Swapping residues in a nanobody against a tetratricopeptide repeat protein

The target was a tetratricopeptide repeat protein from Stenotrophomonas, or possibly one domain of it. Its binding site ran across several helices, with aliphatic and aromatic side chains lying among charged ones.

The target sequence was: MDIRSAKLLLESGDLDGARKQLLEIVERDPSSERAWLLLVGLGFRTNDANLSLQALRQLEKIRPRDAFVVSGLVDCLIQLERYGEAKEVIRAFSDAAVPGTPAHDTVLQEHRRALQFINDRLEAAGKSSGSP

The binder was a nanobody of 123 residues, which started as: EVQLVESGGGLVQPGGSLRLSCAASGFTSGPNIYIGWVRRAPGKGEELVARILLIDGITYYADSVKGRFTISADISKNTAYLQMNSLRVEDTAVYYCAREAISYALGRTLRIWGQGTLVTVSS

Folding the sequences together gives this model.
């Protein structure tokens, strides 16, 4: 089982076959960046934020503080309504950020918008939870 | 702010080849980003020609171009390429690079267009 075979399955629309092969590849080789990247995309294509999140967590280990990975983590966690975890990812990235690099500056701006969205959702949930 | 810099258009004979490039000038960090080409021929509407999801490199093509056109991306350069082979007169159009970033958190799709590049296929 290899990456090329999994890509061909994705291109042919056999998403279940691709999922099976990719999960087997990463079980044997958890450092396979290419396999984790394909799993992120598969999760987005199938609207499976849990799959994309799982793969992004592994990519975070391979690419620490990668703006691309961090942005995906925040997006998946917000979609899953795991707001506390999303805030922690944002805080950790902000604490480690190197100001002035275009990728990092763009992500920090996106994080300000994400925090506003999270806080609005948490405020609405607090009002709902106050009902008898 | 992200801007798209397009290149590679021109005049070519039928059966010829041409390569379009589309470079993003600002870096957007999300993994849920599509880059593609839309074309508009004189007097016709828009046709999605090809697109690629940057995170995994998986591609989609219009039936009219399958087997003749190839889209690819170099993530390290924030650049996508459209290789157009076996060109036909009906491929004559203005080709617009489009970049689409999907944010589940913001509940919206952000799409940016290039200014377009003319491709003319004529003997």
């Amino acid at each position: 089982m290899d990456i090329r075979s999994a890509k061909l399955l994705l291109e042919s629309g056999d998403l279940d076959g691709a999922r099976k092969q990719l999960l087997e590849i990463v079980e044997r080789d958890p450092s396979s960046e290419r396999a984790w990247l394909l799993l992120v995309g598969l999760g987005f294509r199938t609207n499976d934020a849990n799959l994309s999140l799982q793969a992004l967590r592994q990519l975070e280990k391979i690419r620490p503080r990668d703006a691309f990975v961090v942005s995906g983590l925040v997006d998946c966690l917000i979609q899953l309504e795991r707001y506390g975890e999303a805030k922690e990812v944002i805080r950790a990235f902000s604490d480690a950020a190197v100001p002035g690099t275009p990728a990092h500056d763009t992500v920090l701006q996106e994080h300000r918008r994400a925090l506003q969205f999270i806080n609005d959702r948490l405020e609405a949930a607090g009002k709902s939870s106050g009902s008898p | 702010e992200v801007q798209l810099v397009e290149s590679g258009g021109g005049l070519v004979q039928p059966g010829g080849s041409l390569r379009l490039s589309c470079a993003a000038s600002g870096f957007t960090s999300g993994p849920n980003i599509y880059i593609g080409w839309v074309r508009r021929a004189p007097g016709k509407g828009e046709e999605l020609v090809a697109r690629i999801l940057l995170i995994d490199g998986i591609t989609y093509y219009a039936d009219s171009v399958k087997g003749r056109f190839t889209i690819s991306a170099d993530i390290s350069k924030n650049t996508a390429y459209l290789q157009m082979n076996s060109l036909r007169v009906e491929d004559t159009a203005v080709y617009y690079c489009a970049r689409e970033a999907i944010s589940y958190a913001l509940g919206r799709t952000l799409r940016i267009w290039g200014q377009g590049t003319l491709v003319t296929v004529s003997s």

All structures and binding outcomes here were predicted by a model rather than measured. Residues are numbered sequentially along each chain, not by an antibody scheme. Each round made one swap in the best design so far.

Round 1 made the swap I58L in the binder's CDR2 loop, where Ile58 lay against the target's Lys7, Leu10, Glu11 and Arg45. I58L seemed to diminish predicted affinity sharply, and Ile58 stayed. The model could no longer place the nanobody with confidence. Leucine matches isoleucine in size and hydrophobicity but branches farther from the backbone, so this patch probably selected for shape.

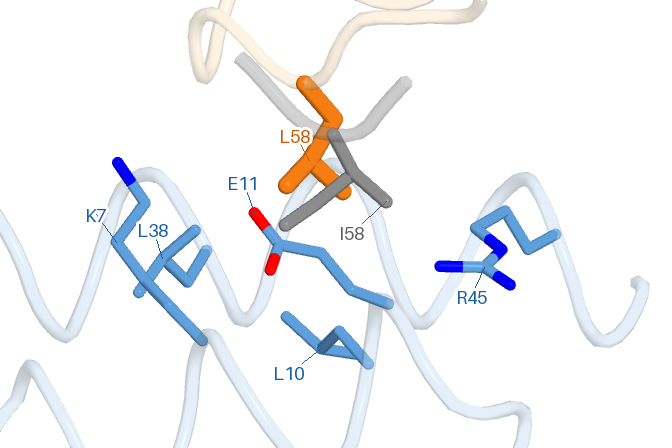
I58L is shown with target Lys7, Leu10, Glu11, Leu38 and Arg45, with the old side chain gray, the new one orange and the target's residues blue. These views use one predicted model apiece and draw its polar contacts as dashes; the text counts only contacts that most of the models share.

Round 2 tried R108H in CDR3, where Arg108 had no lasting contact with the target. For this variant, binding was expected to be weaker than that of the best design so far, and the swap was dropped. Histidine found no steady partner either, while the binder's Ile58 lost touch with target Arg45, suggesting an indirect effect.

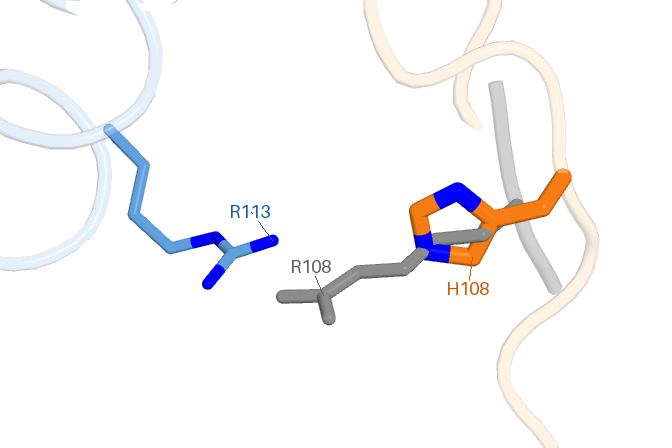
R108H is shown with target Arg113.

Round 3 brought S29W to CDR1, where Ser29 rested on target Ala67 and hydrogen-bonded to target Glu110. The variant's modelled binding outperformed that of the best design so far, and Trp29 was carried forward. The tryptophan itself only grazed target Phe68. Elsewhere, the binder's Asn32 gained a hydrogen bond to target Asp75, and its Leu53 settled against target Gly41 and Arg45. Its Phe27 left target Ala103, and its Tyr104 and Ala105 lost their backbone hydrogen bonds to Asp75. The benefit probably came from this wider rearrangement.

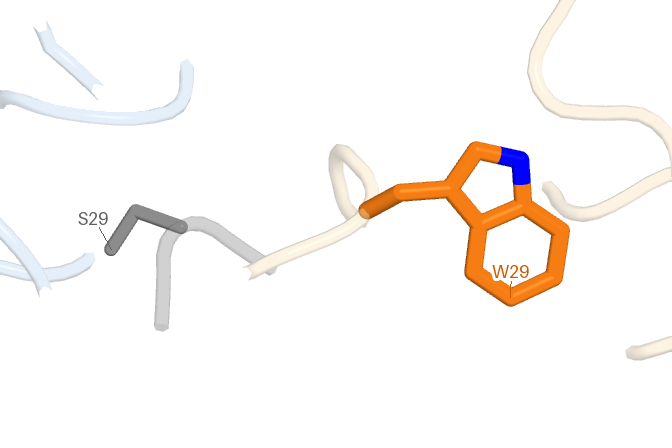
S29W is shown with the old binder laid onto the new pose and no target residue near enough to draw.

Round 4 tested L53Q in CDR2, where Leu53 now touched target Gly41 and Arg45. The computed result for binding was a large loss relative to the best design so far, so leucine remained. No reliable bound arrangement emerged. Glycine leaves a helix surface open to a nonpolar neighbor, and a polar amide there would likely give up water without finding a replacement partner.

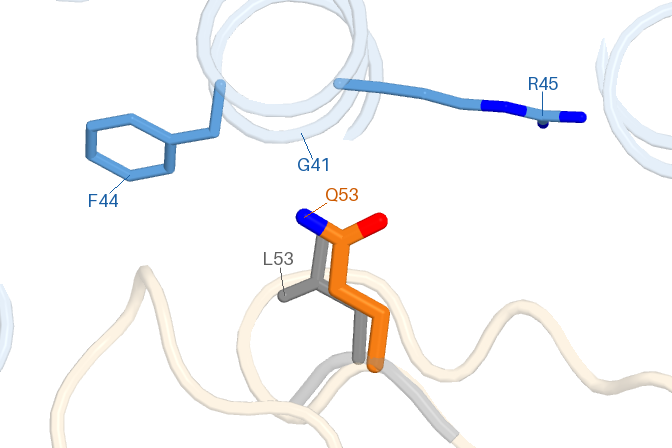
L53Q is shown with target Gly41, Phe44 and Arg45.

Round 5 made Y104R in CDR3, where Tyr104 had no steady target contact at this stage. The model expected binding to hold, and without a gain the tyrosine stayed. Arginine did not engage the target either, which may be why so different a side chain was tolerated.

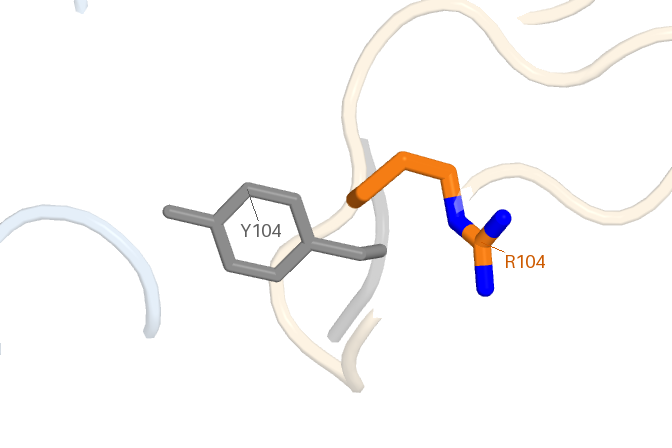
Y104R is shown with no target residue close enough to draw.

Round 6 tried I58E in CDR2, where Ile58 was nestled among target Lys7, Leu10, Glu11, Leu38 and Arg45. The swap amounted to a severe downgrade to predicted binding and was discarded. The model found no pose it could trust. Although the nearby lysine and arginine might seem to invite a negative charge, glutamate probably suited neither the leucines nor Glu11. Together with I58L, this suggested a need for both nonpolar character and a particular shape.

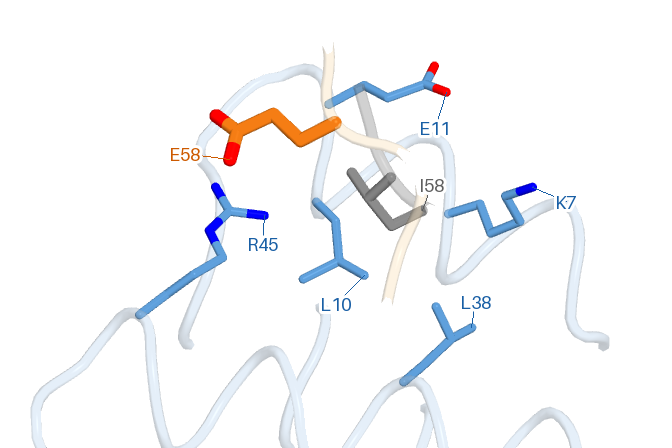
I58E is shown with target Lys7, Leu10, Glu11, Leu38 and Arg45.

Round 7 introduced G30Q in CDR1, where Gly30 just brushed target Phe68. G30Q seemed to leave predicted affinity intact, and glycine was retained. Glutamine made only glancing contact with target Phe68 and Glu110, apparently too little to matter.

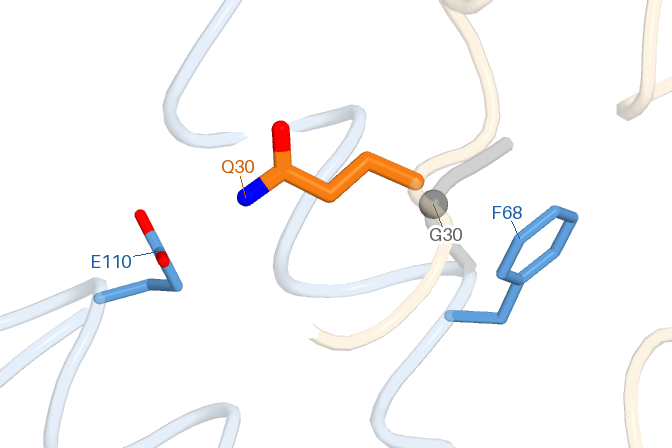
G30Q is shown with target Phe68 and Glu110.

Round 8 made W29F in CDR1, where Trp29 lightly touched target Phe68. Binding was expected to be stronger than that of the best design so far, and Phe29 was adopted. Phenylalanine made the same faint contact, so the contacts did not explain the gain. The smaller ring may simply have fitted the loop more easily.

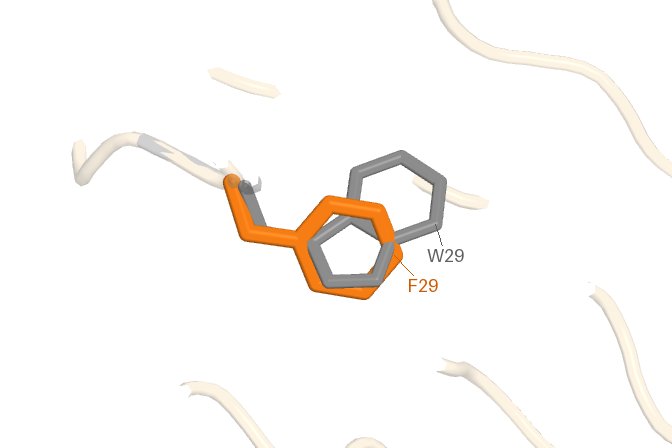
W29F is shown with no target residue within drawing distance.

Round 9 tested N32I in CDR1, where Asn32 leaned on target Phe44 and hydrogen-bonded to target Asp75. In modelled binding, the variant underperformed the best design so far and was set aside. Isoleucine touched target Phe44, Gly72 and Asp75 without the hydrogen bond, and the binder's Ile55 lost contact with Phe44. A branched, nonpolar group was probably a poor neighbor for the charged aspartate.

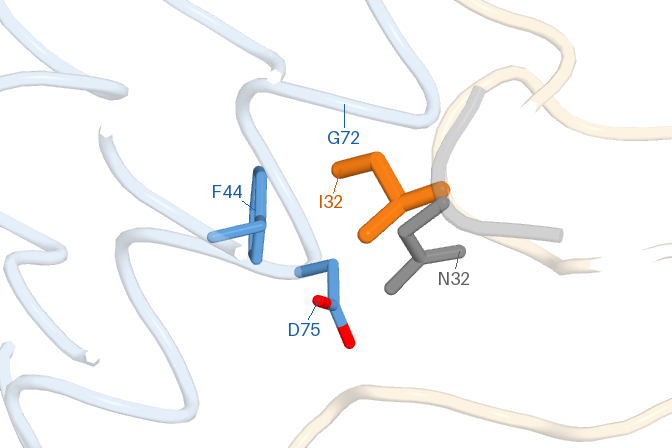
N32I is shown with target Phe44, Gly72 and Asp75.

Round 10 tried G30F in CDR1, where Gly30 still skimmed target Phe68. The predicted result for binding was parity with the best design so far, so glycine stayed. The ring scarcely reached target Phe68 and Ser71, while the binder's Pro31 gained contact with target Gly72. As glutamine had also made little difference, position 30 probably lay at the rim of the interface, with room to spare.

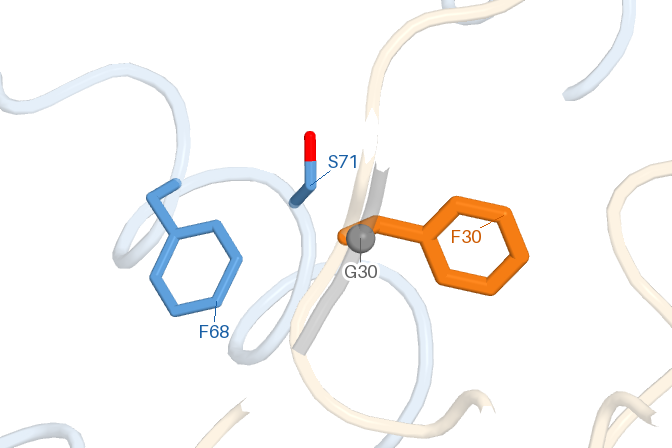
G30F is shown with target Phe68 and Ser71.

Round 11 made I102Y in CDR3, where Ile102 sat against target Phe44. The model expected binding to rise, and Tyr102 was carried forward. The tyrosine lay against target Gln79 instead. The binder's Tyr104 now met target Ile78 and Phe117, and its Pro31 reached target Gly72, although its Asn32 lost the hydrogen bond to target Asp75. Covering the hydrophobic Ile78 and Phe117 plausibly outweighed that loss, an example of how a swap can act through its neighbors.

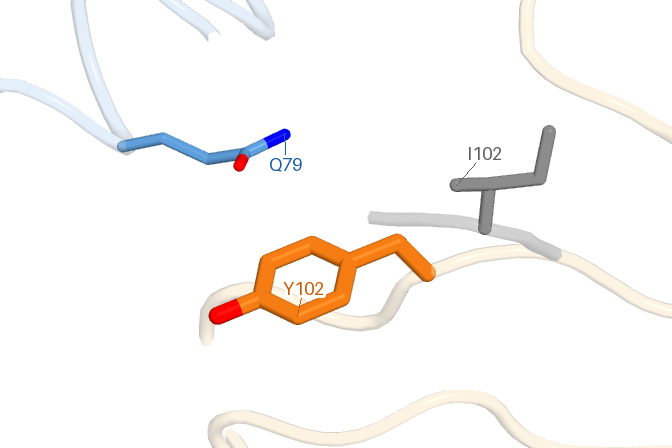
I102Y is shown with target Gln79, with the old binder laid onto the new pose.

Round 12 introduced N32Y in CDR1, where Asn32 still rested on target Phe44. This was a major downgrade to predicted binding, and asparagine remained. Tyrosine contacted target Phe44, Ser71 and Gly72 and hydrogen-bonded to the backbone of target Phe68. But the pose shifted: the binder's Thr28 lost its hydrogen bonds to target Glu110, and its Pro31 left target Ser71. Like isoleucine before it, the bulkier residue seemed to win local contacts at the expense of others.

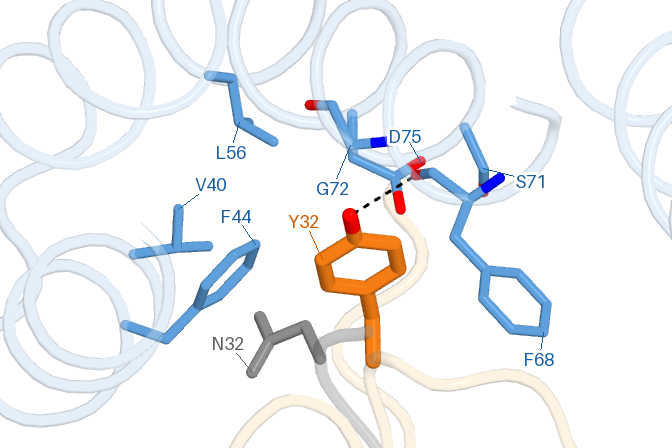
N32Y is shown with target residues including Phe44, Phe68, Ser71 and Gly72.

Round 13 tested T59Y in CDR2, where Thr59 made no persistent contact with the target. T59Y seemed to diminish modelled affinity greatly and was not kept. Tyrosine had no steady contact either. The binder's Asp56 gained contact with target Gly41 and its Ala105 lost target Phe117, but these small changes did not readily account for so large a drop.

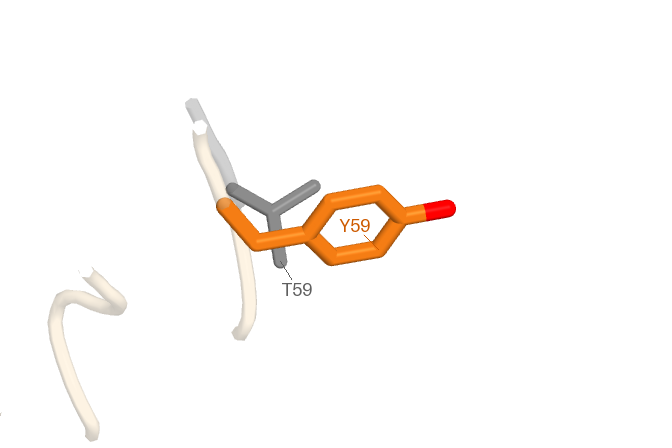
T59Y is shown with no target residue near enough to draw.

Round 14 made R111E in CDR3, where Arg111 had no stable partner on the target. Binding was expected to be far weaker than that of the best design so far, so arginine stayed. Glutamate also lacked a partner, and the only change, the binder's Asp56 touching target Gly41, left the result unexplained. Reversing the charge may have disturbed the loop or its longer-range electrostatics.

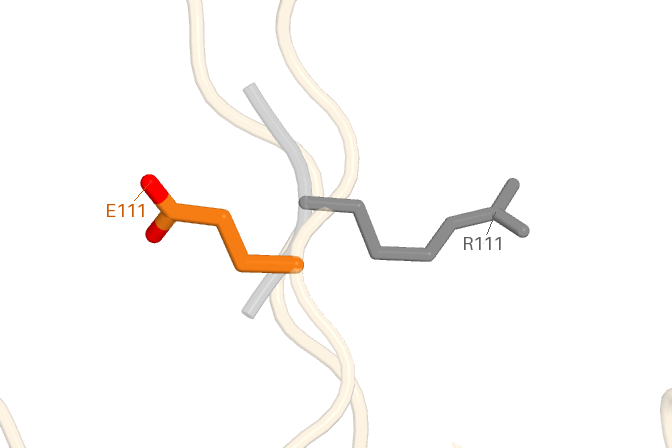
R111E is shown with the old binder laid onto the new pose and no target residue close enough to draw.

Round 15 tried Y104I in CDR3, where Tyr104 now lay on target Ile78 and Phe117. The variant's predicted binding underperformed that of the best design so far, and the swap was dropped. Isoleucine reached the same residues, but perhaps covered them less well than a broad ring. The earlier tolerance of arginine here had come when this position was not engaged with the target.

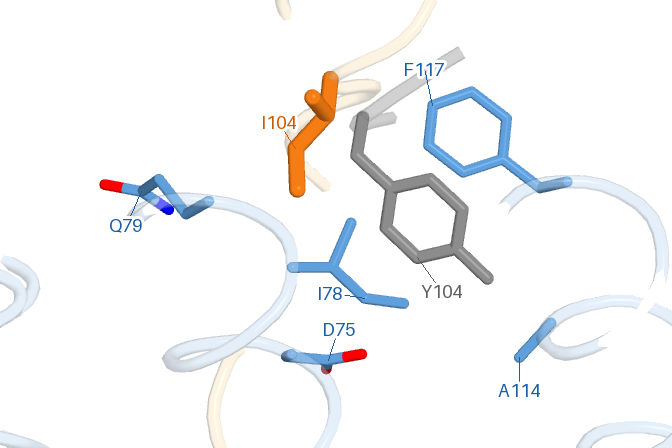
Y104I is shown with target Asp75, Ile78, Gln79, Ala114 and Phe117.

Round 16 tested P31L in CDR1, where Pro31 fitted against target Phe68, Ser71 and Gly72. The computed result for binding was a heavy loss relative to the best design so far, and proline was retained. Leucine kept only Phe68, while the binder's Thr28 lost a hydrogen bond to target Glu110 and its Ile55 parted from target Phe44. Proline's compact ring probably both matched the shallow surface and held the loop in shape.

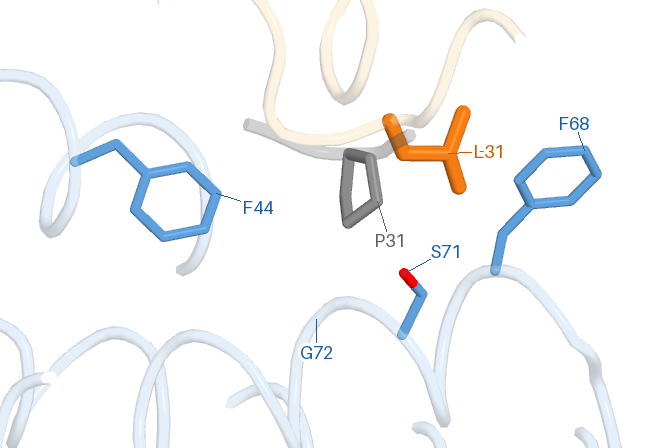
P31L is shown with target Phe44, Phe68, Ser71 and Gly72.

Round 17 made Y104F in CDR3, removing the hydroxyl from the ring that covered target Ile78 and Phe117. The model expected binding to fall, so tyrosine stayed. Phenylalanine preserved those contacts and added target Ala114, so lost packing was not an evident cause. Since isoleucine also lacked the hydroxyl, that group may have helped, though no hydrogen bond from it was seen.

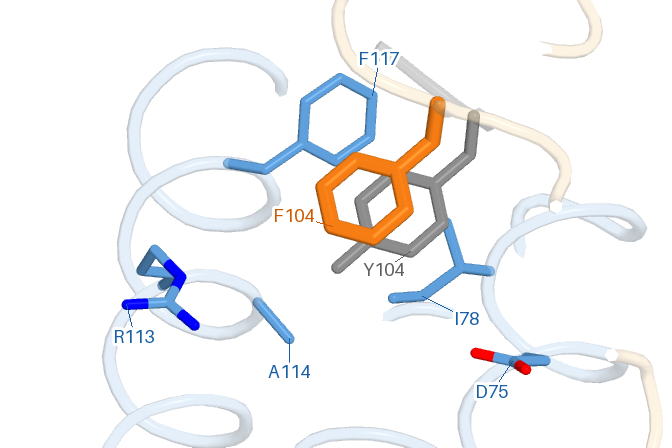
Y104F is shown with target Asp75, Ile78, Arg113, Ala114 and Phe117.

Round 18 tried F27I in CDR1, where Phe27 grazed target Thr106 and Glu110. The swap was a downgrade to predicted binding and was left out. Isoleucine made the same light contacts, which offered no explanation. The aromatic ring may have supported the loop from within.

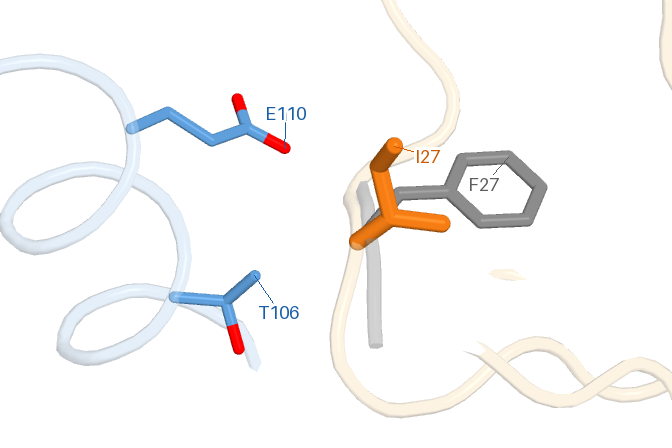
F27I is shown with target Thr106 and Glu110.

The best design overall came from round 11 and carried S29F/I102Y relative to the start, with position 29 changed by way of tryptophan. It was predicted to bind far better than the starting design, and its interface was modelled with confidence.

Its sequence was: EVQLVESGGGLVQPGGSLRLSCAASGFTFGPNIYIGWVRRAPGKGEELVARILLIDGITYYADSVKGRFTISADISKNTAYLQMNSLRVEDTAVYYCAREAYSYALGRTLRIWGQGTLVTVSS

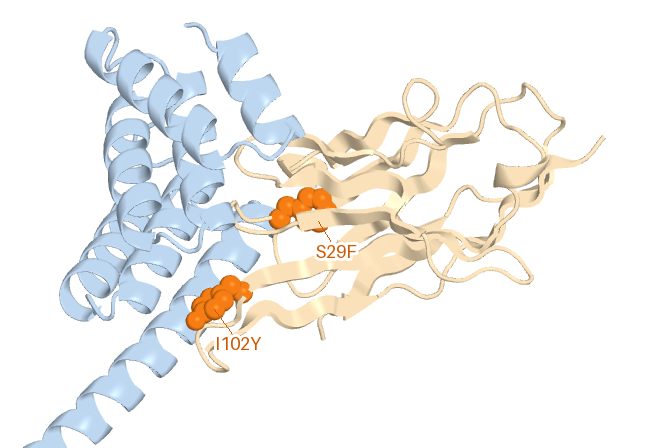
The whole final complex is shown with the target pale blue, the binder pale orange and the side chains that differ from the start as orange spheres.

Against this target, the predictions favored a CDR2 with closely fitting aliphatic side chains. The binder's Leu53 covered target Gly41, Phe44 and Arg45, and its Ile58 sat among target Lys7, Leu10, Glu11, Leu38 and Arg45. Between them, its Ile55 lay on target Leu37, Val40, Phe44 and Phe68, and its Asp56 formed a salt bridge with Arg45, although neither was varied.

In CDR1, they favored a rigid Pro31 against target Phe68, Ser71 and Gly72, and a small, polar Asn32 beside target Phe44, with the binder's Thr28 hydrogen-bonded to target Glu110. Phenylalanine was preferred at binder positions 27 and 29 despite little direct contact, while position 30 was permissive. In CDR3, they favored tyrosines at 102 and 104, the first against target Gln79 and the second over target Ile78 and Phe117.

The predictions argued against polar or charged replacements at binder positions 53 and 58, altered branching at 58, and added bulk at 31 or 32. They also favored keeping the binder's Thr59, Arg108 and Arg111, since a residue with no steady target contact was not necessarily free to change.